The site considered here, on an NTF2 domain-containing protein from Ecdysozoa, poses a problem of mixed chemistry. Along one helix, nonpolar isoleucine, alanine and phenylalanine sit beside glutamate, histidine, serine and lysine. A binder has to cover greasy surface while compensating any polar groups it strips of water.

The target sequence: MNFNPNFEEIGNAFIQHYYSKFDVQDPAARSSGLSDLYDPMNSYMTFEGVQVKGRDSILQKFAALPFRMIQRAITKTDCQPLPDGSILVAVIGQLKVVSFSF

The starting nanobody: EVQLVESGGGLVQTGGSLRLSCTASGSISGFNILGWYRQVPGTQYELVAGITSDGRTNYEDSVKGRFTISRDNAKNTLYLQMNSLKPEDTGMYYCAGINFFKLSISWGQGTQVTVSS

Co-folded model of the target and the binder:
């Protein structure tokens, strides 16, 4: 068992960093800013019940989102250290988006 | 392996200013987040200000408008400009660098800031 004693500081900092890259107006900037945060083969993302696997597929999904502006209010961030030294983070909040209309 | 060393702390009167510096022994580009934390006696560490590698900043509510975090990548140095200091800002201030891929924090040894009435 190798629990990370700094799990809360790292987890909270990661969430702030992650959404600073996600909550941008430019879809290309979103994809480039998030690229290093996903594993090429083994990252998974589920959106509206549909699972996507791998960095490239996940970033393509984020680039295709029609969001013109994102407003995010995080209610809670909860960090849990895991026995392998990894960190599980649960985030609950509210999201308001303005999308393109054609 | 990157060592962080703080300087610039001291005793100052209410309303005064201090500038903290944090110098790294190597490149700070390997950190995803650089930040200043503080500990008031009898409390846990709290994040005062953070700055990402691309320059985005965040601040604790109680210091917004008074403190400014900045970085100089050429000098491998992180700064905290503290203006309009209050006795409540008294504490030990630590520079920290976070690497999300290694899940690690590099901590400085701290510099004392004391704000007198």
């Amino acid at each position: 068992m190798n629990f990370n004693p700094n799990f809360e500081e790292i987890g909270n900092a990661f969430i702030q960093h992650y959404y600073s890259k996600f909550d941008v107006q430019d879809p290309a900037a979103r994809s480039s800013g998030l690229s290093d945060l996903y594993d090429p083969m083994n990252s998974y993302m589920t959106f509206e019940g549909v699972q996507v696997k791998g960095r490239d597929s996940i970033l393509q999904k984020f680039a295709a989102l029609p969001f013109r502006m994102i407003q995010r209010a995080i209610t809670k961030t909860d960090c849990q250290p895991l026995p392998d030294g990894s960190i599980l983070v649960a985030v609950i909040g509210q999201l308001k988006v303005v999308s393109f209309s054609f | 392996e990157v060592q962080l060393v703080e300087s610039g702390g001291g005793l100052v009167q209410t309303g005064g200013s201090l500038r903290l510096s944090c110098t790294a022994s190597g490149s700070i580009s390997g950190f995803n987040i650089l930040g200043w934390y503080r500990q008031v006696p009898g409390t846990q560490y709290e994040l005062v200000a953070g700055i990402t590698s691309d320059g985005r900043t965040n601040y604790e509510d109680s210091v917004k408008g008074r403190f400014t975090i900045s970085r100089d990548n050429a000098k491998n140095t992180l700064y905290l400009q503290m203006n309009s200091l209050k006795p409540e800002d008294t504490g030990m201030y630590y520079c920290a660098g976070i690497n999300f891929f290694k899940l690690s924090i590099s901590w400085g040894q701290g510099t004392q800031v004391t704000v007198s009435s």

All structures and binding outcomes here were computed, and none was checked by experiment. Numbering runs sequentially along each chain, not by an antibody scheme. Each round edited the incumbent, the best design so far, in its binding loops, CDR1 to CDR3.

## Round 1: I33L/I98R

The binder's I33, in CDR1, rested on target A13 and H17, while I98, in CDR3, lay against target I10. Making them leucine and arginine reduced predicted binding. No reliable pose emerged, though placing a charge beside nonpolar I10 was a plausible liability.

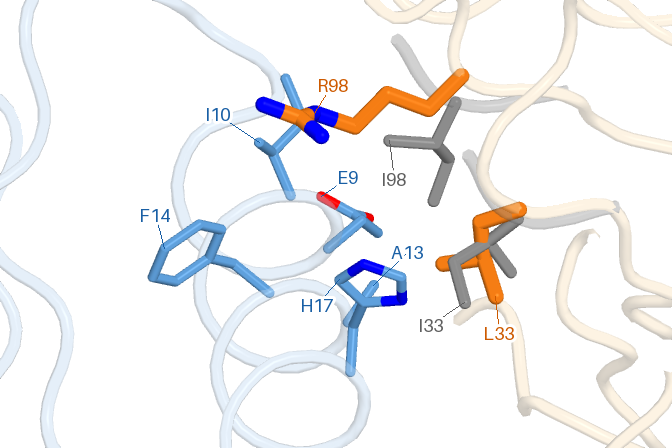
I33L/I98R is overlaid on the earlier pose near target I10, A13 and H17, with old side chains gray, new ones orange and target residues blue. The close-ups each come from a single predicted structure, whose polar contacts are dashed; the text follows the consensus of the predictions, so the two can differ.

## Round 2: F101L/L103I

In CDR3, F101 contacted target D36, and L103 made a backbone hydrogen bond with target N4. The leucine and isoleucine replacements underperformed in silico. The variant could not be placed with confidence, so the cause was unclear; isoleucine's branch near the backbone may have disturbed the loop.

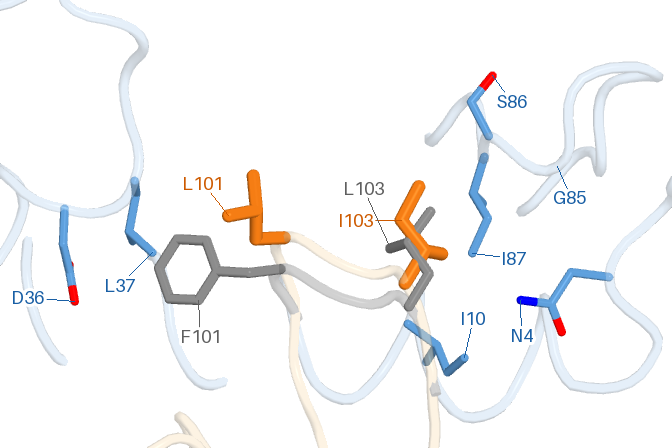
F101L/L103I is shown near target N4, I10, D36 and L37.

## Round 3: D54L/L103A

Leucine replaced CDR2's D54, which formed a salt bridge with target K21, and alanine replaced L103, beside target N4. The modelled interaction got weaker, and the binding geometry became uncertain. Removing either the charge pair or the leucine's bulk could have been responsible.

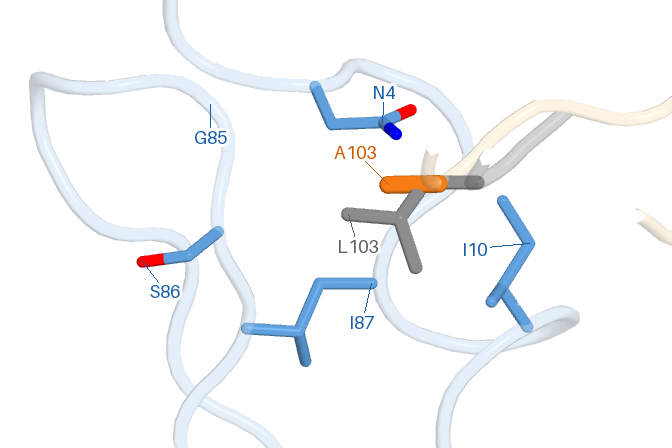
L103A appears with target N4, I10, G85 and S86.

## Round 4: T52V/F100L

CDR2's T52, which grazed target H17, became valine, while CDR3's F100, seated on target A13, F14 and H17, became leucine. The pair was predicted to weaken binding. Without a dependable pose or separate edits, the lost hydroxyl and the lost ring remained equal suspects.

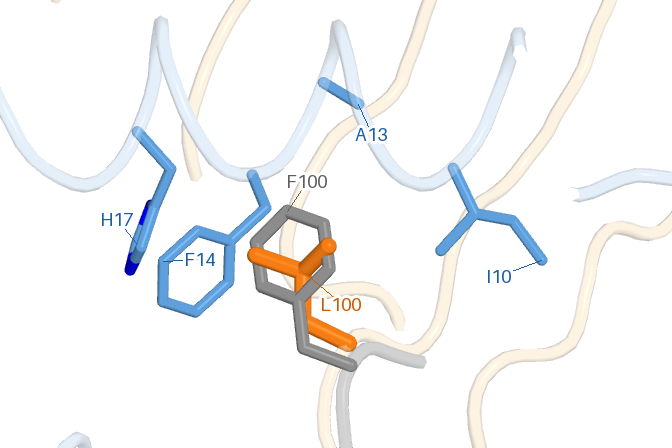
F100L is drawn against target I10, A13, F14 and H17.

## Round 5: T52D

The binder's T52, at the edge of target H17, now became aspartate. Predicted binding improved, making this the incumbent. D52 pressed against H17 and formed a salt bridge with target K21, although binder F101 lost its contact with target D36. A second carboxylate near the positive lysine probably explained the gain.

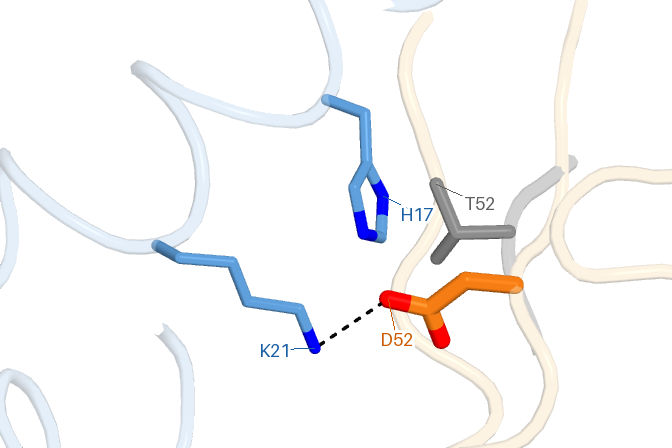
T52D is shown beside target H17 and K21.

## Round 6: F100W/L103Q

Tryptophan replaced F100 over target A13, F14 and H17, and glutamine replaced L103, which now touched target I10 as well as N4. This variant underperformed the incumbent in silico. W100 kept F14 and H17 but lost A13, while Q103 kept the backbone hydrogen bond but lost I10. Thinner nonpolar packing was the likely cost.

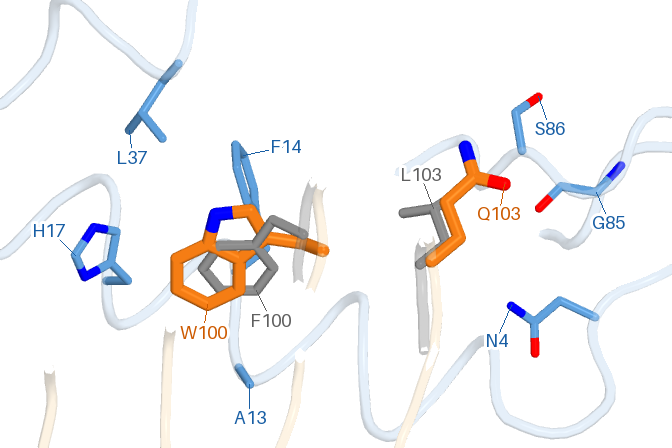
F100W/L103Q appears among target N4, A13, F14 and H17.

## Round 7: I105S

CDR3's I105, lying across target N6, E9 and I10, was cut back to serine. The modelled interaction weakened. S105 only skimmed those residues, suggesting that a small polar group could not replace the isoleucine's hydrocarbon surface.

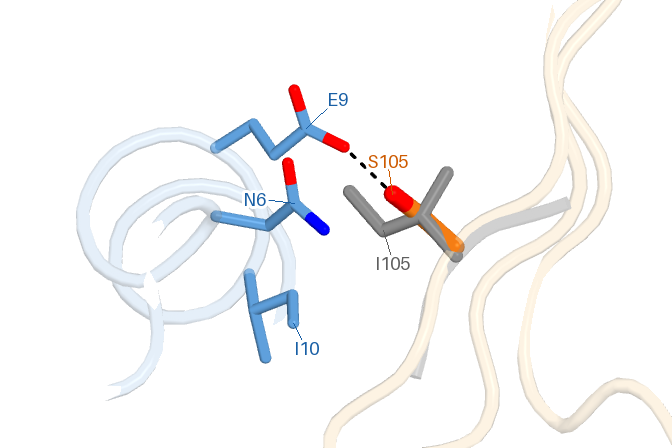
I105S is drawn with target N6, E9 and I10.

## Round 8: I33Y/I105Q

Tyrosine took the place of I33, then against target H17, and glutamine that of I105, on target N6, E9 and I10. Predicted binding fell sharply, and no convincing pose remained. Crowding at binder position 33, polarity at 105, or both may have contributed.

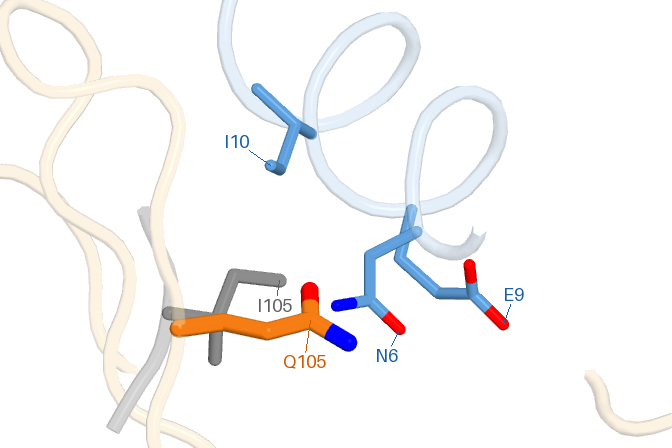
I105Q is shown near target N6, E9 and I10.

## Round 9: F100V/F101V

Both CDR3 phenylalanines became valine. F100 had covered target A13, F14 and H17, whereas F101 no longer had a stable partner. The variant outperformed the incumbent in silico and replaced it.

V100 kept the same partners, and V101 brushed target D36 and L37. Elsewhere, binder N32 met target H17, and binder I33 shifted from H17 to target A13 and Q16. Binder D52 lost its H17 packing and K21 salt bridge. The smaller side chains may have let the loops settle differently, but neither edit could be credited alone.

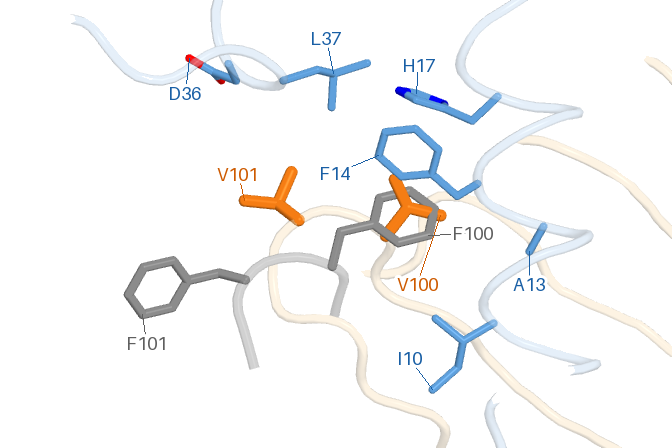
F100V/F101V appears with target A13, F14, H17, D36 and L37.

## Round 10: R56T

Threonine replaced CDR2's R56, which made only glancing contact with target S20. Predicted binding was essentially unchanged, so the edit was not kept. T56 found no lasting partner, while binder D52 gained a hydrogen bond to S20. The arginine apparently contributed little.

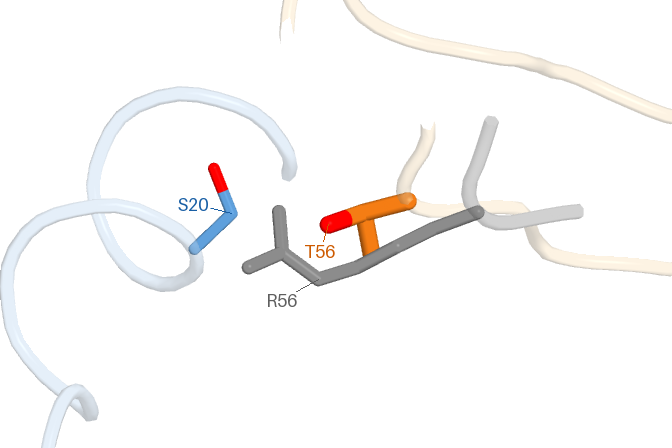
R56T is shown beside target S20.

## Round 11: N58R/I105F

CDR2's N58, hydrogen-bonded to target Q16, became arginine, and I105, on target N6, E9 and I10, became phenylalanine. The modelled interaction got much weaker. No trustworthy pose resulted, but both replacements were larger, and either might have crowded the interface.

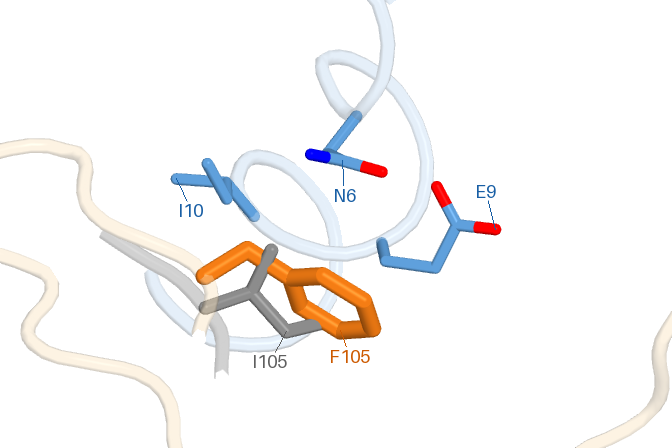
I105F is drawn against target N6, E9 and I10.

## Round 12: N32T/V100S

CDR1's N32 leaned on target H17, and V100 on target A13, F14 and H17. Changing them to threonine and serine greatly reduced predicted binding and left the pose unresolved. A hydroxyl probably suited the A13 and F14 patch poorly, though N32T may have shared the blame.

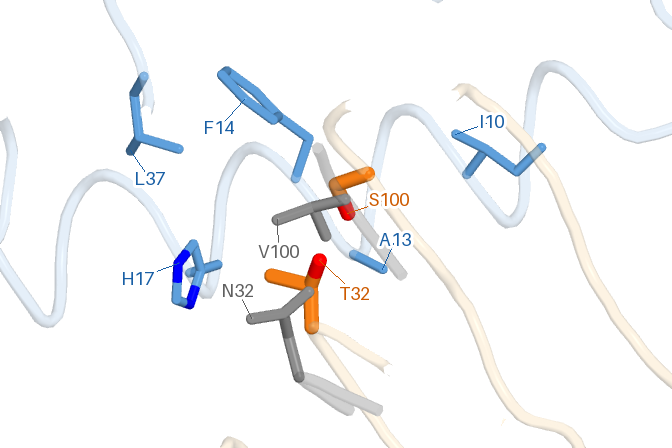
N32T/V100S appears near target A13, F14 and H17.

## Round 13: I33V/R56T

The binder's I33, touching target A13 and Q16, was shortened to valine, and R56, on the fringe of target S20, again became threonine. Together they were predicted to strengthen binding, and both were carried forward.

V33 retained only A13, T56 settled against S20, and binder D52 gained a hydrogen bond to S20. Since R56T alone had been neutral, I33V made the difference, by itself or in combination. Perhaps the shorter side chain eased the approach to the helix.

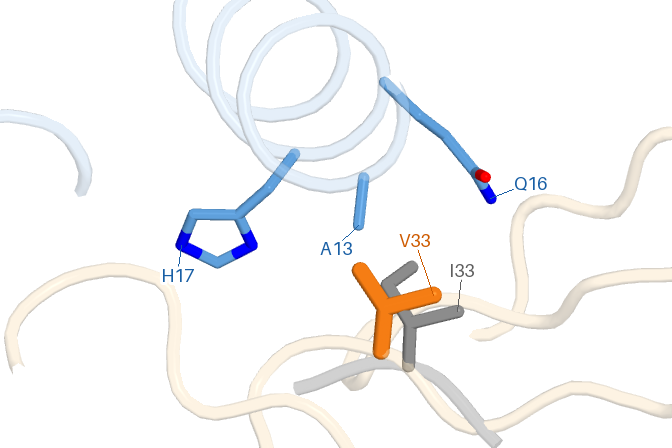
I33V is shown with target A13, Q16 and H17.

## Round 14: V100I

The binder's V100, on target A13, F14 and H17, grew by one carbon to isoleucine. Predicted binding was reduced. I100 additionally reached target L37, but binder N32 lost contact with H17. Shape seemed a likelier cause than size alone, since the larger phenylalanine had fitted here before.

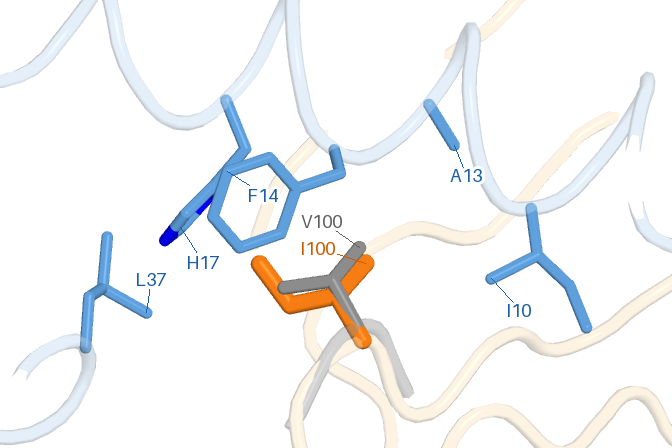
V100I is drawn among target A13, F14, H17 and L37.

## Round 15: V100F/I105M

Phenylalanine returned in place of V100, over target A13, F14 and H17, and methionine replaced I105, then touching target N6 and I10. The modelled interaction held about level, and the incumbent stayed.

F100 kept valine's partners, and M105 added target E9. Binder V33 moved from A13 to H17, N32 left H17, and D52 traded its hydrogen bond with target S20 for a salt bridge with target K21. Gains and losses may have cancelled.

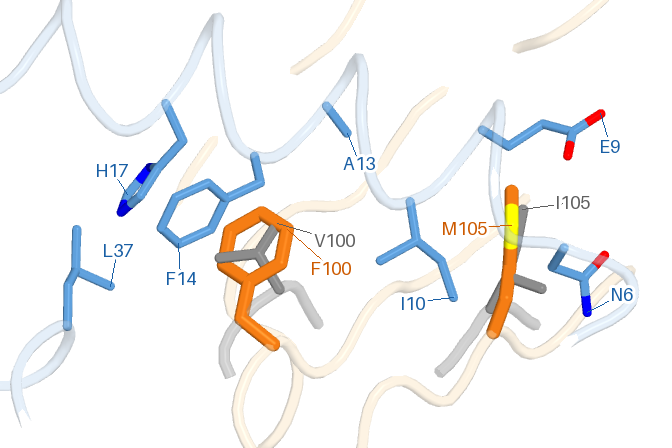
V100F/I105M appears with target N6, E9, I10, A13, F14 and H17.

## Round 16: D52Y

Tyrosine replaced the binder's D52, which lay against target H17 and hydrogen-bonded to both H17 and S20. The variant underperformed by a wide margin in silico. Y52 touched target Q16 and H17 but made neither hydrogen bond, suggesting that ring packing was a poor substitute for a compact carboxylate.

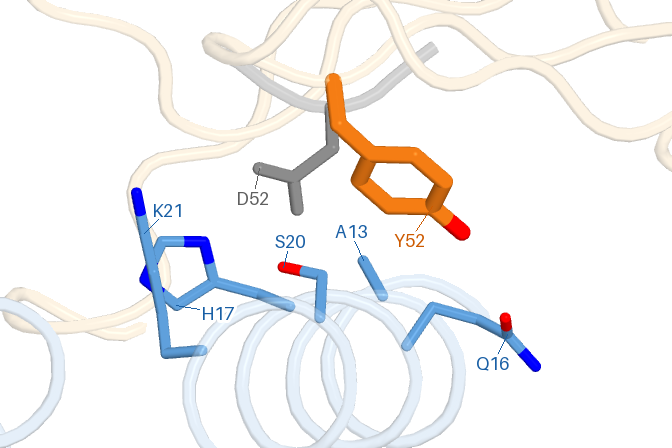
D52Y is shown near target Q16, H17, S20 and K21.

## Round 17: D52E/L103H

D52, bonded to target H17 and S20, was lengthened to glutamate, while L103, contacting target N4 and I10, became histidine. Predicted binding dropped steeply, with no well-defined pose. The longer acid may have overshot its partners, or histidine may have been too polar for I10.

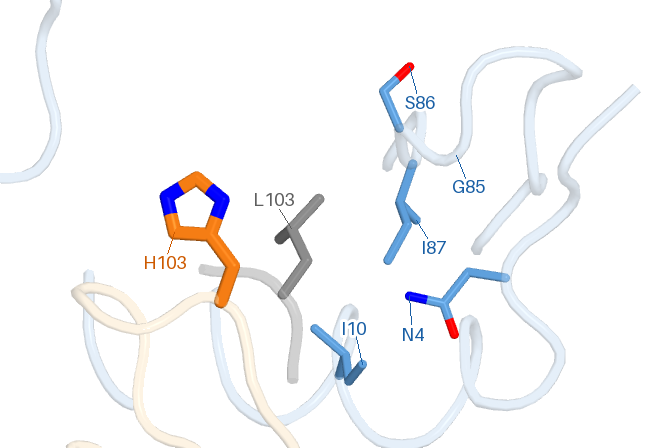
L103H is overlaid on the earlier pose near target N4, I10, G85 and S86.

## Round 18: S53N/S104T

CDR2's S53, just reaching target H17 and K21, became asparagine, and CDR3's S104, grazing target I10, became threonine. The modelled interaction got stronger, and both edits were kept. N53 hydrogen-bonded to K21, and binder D52 regained its salt bridge there, while T104 remained marginal. The contacts pointed to S53N, although it was never tested alone.

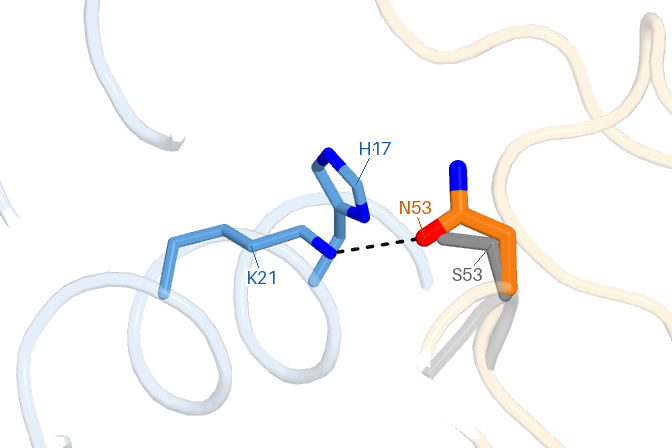
S53N is drawn beside target H17 and K21.

## What the target wants

The best design came from round 18. It carried I33V/T52D/S53N/R56T/F100V/F101V/S104T, far outperformed the starting nanobody in silico, and had a confidently predicted interface.

Its sequence: EVQLVESGGGLVQTGGSLRLSCTASGSISGFNVLGWYRQVPGTQYELVAGIDNDGTTNYEDSVKGRFTISRDNAKNTLYLQMNSLKPEDTGMYYCAGINVVKLTISWGQGTQVTVSS

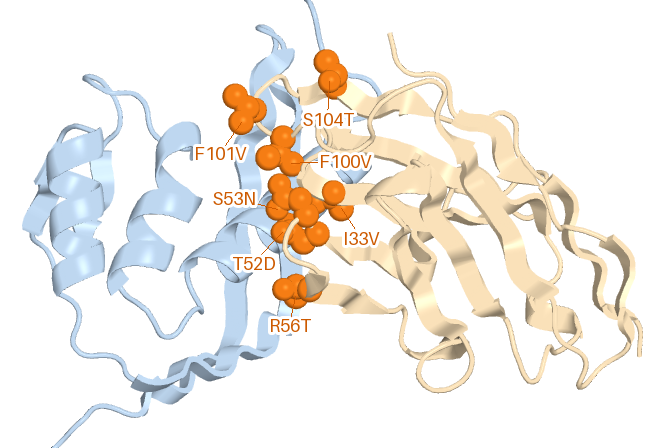
The final complex shows the target in pale blue and the binder in pale orange, with side chains changed from the start as orange spheres.

The predictions favored nonpolar side chains over target I10, A13 and F14, supplied by binder V33, I98, V100, L103 and I105. Valine beat isoleucine at 100 and, alongside T56, at 33, while phenylalanine at 100 paired with methionine at 105 was tolerated. Around this core, L103 kept its backbone hydrogen bond to target N4, binder N32 rested on target H17, and framework Y37 and W107 met target E9.

Farther along the helix, the models preferred short polar and acidic groups. Binder D52 hydrogen-bonded to target H17 and S20 and joined N53 and D54 around target K21. Binder T56 lay against S20, and N58 bonded to target Q16.

The clearest things to avoid in these predictions were tyrosine at binder position 52, serine at 105 and isoleucine at 100. Polar or charged replacements at 98, 100 and 103 also looked unfavorable, as did removing the acid at 54, but that evidence came only from paired edits.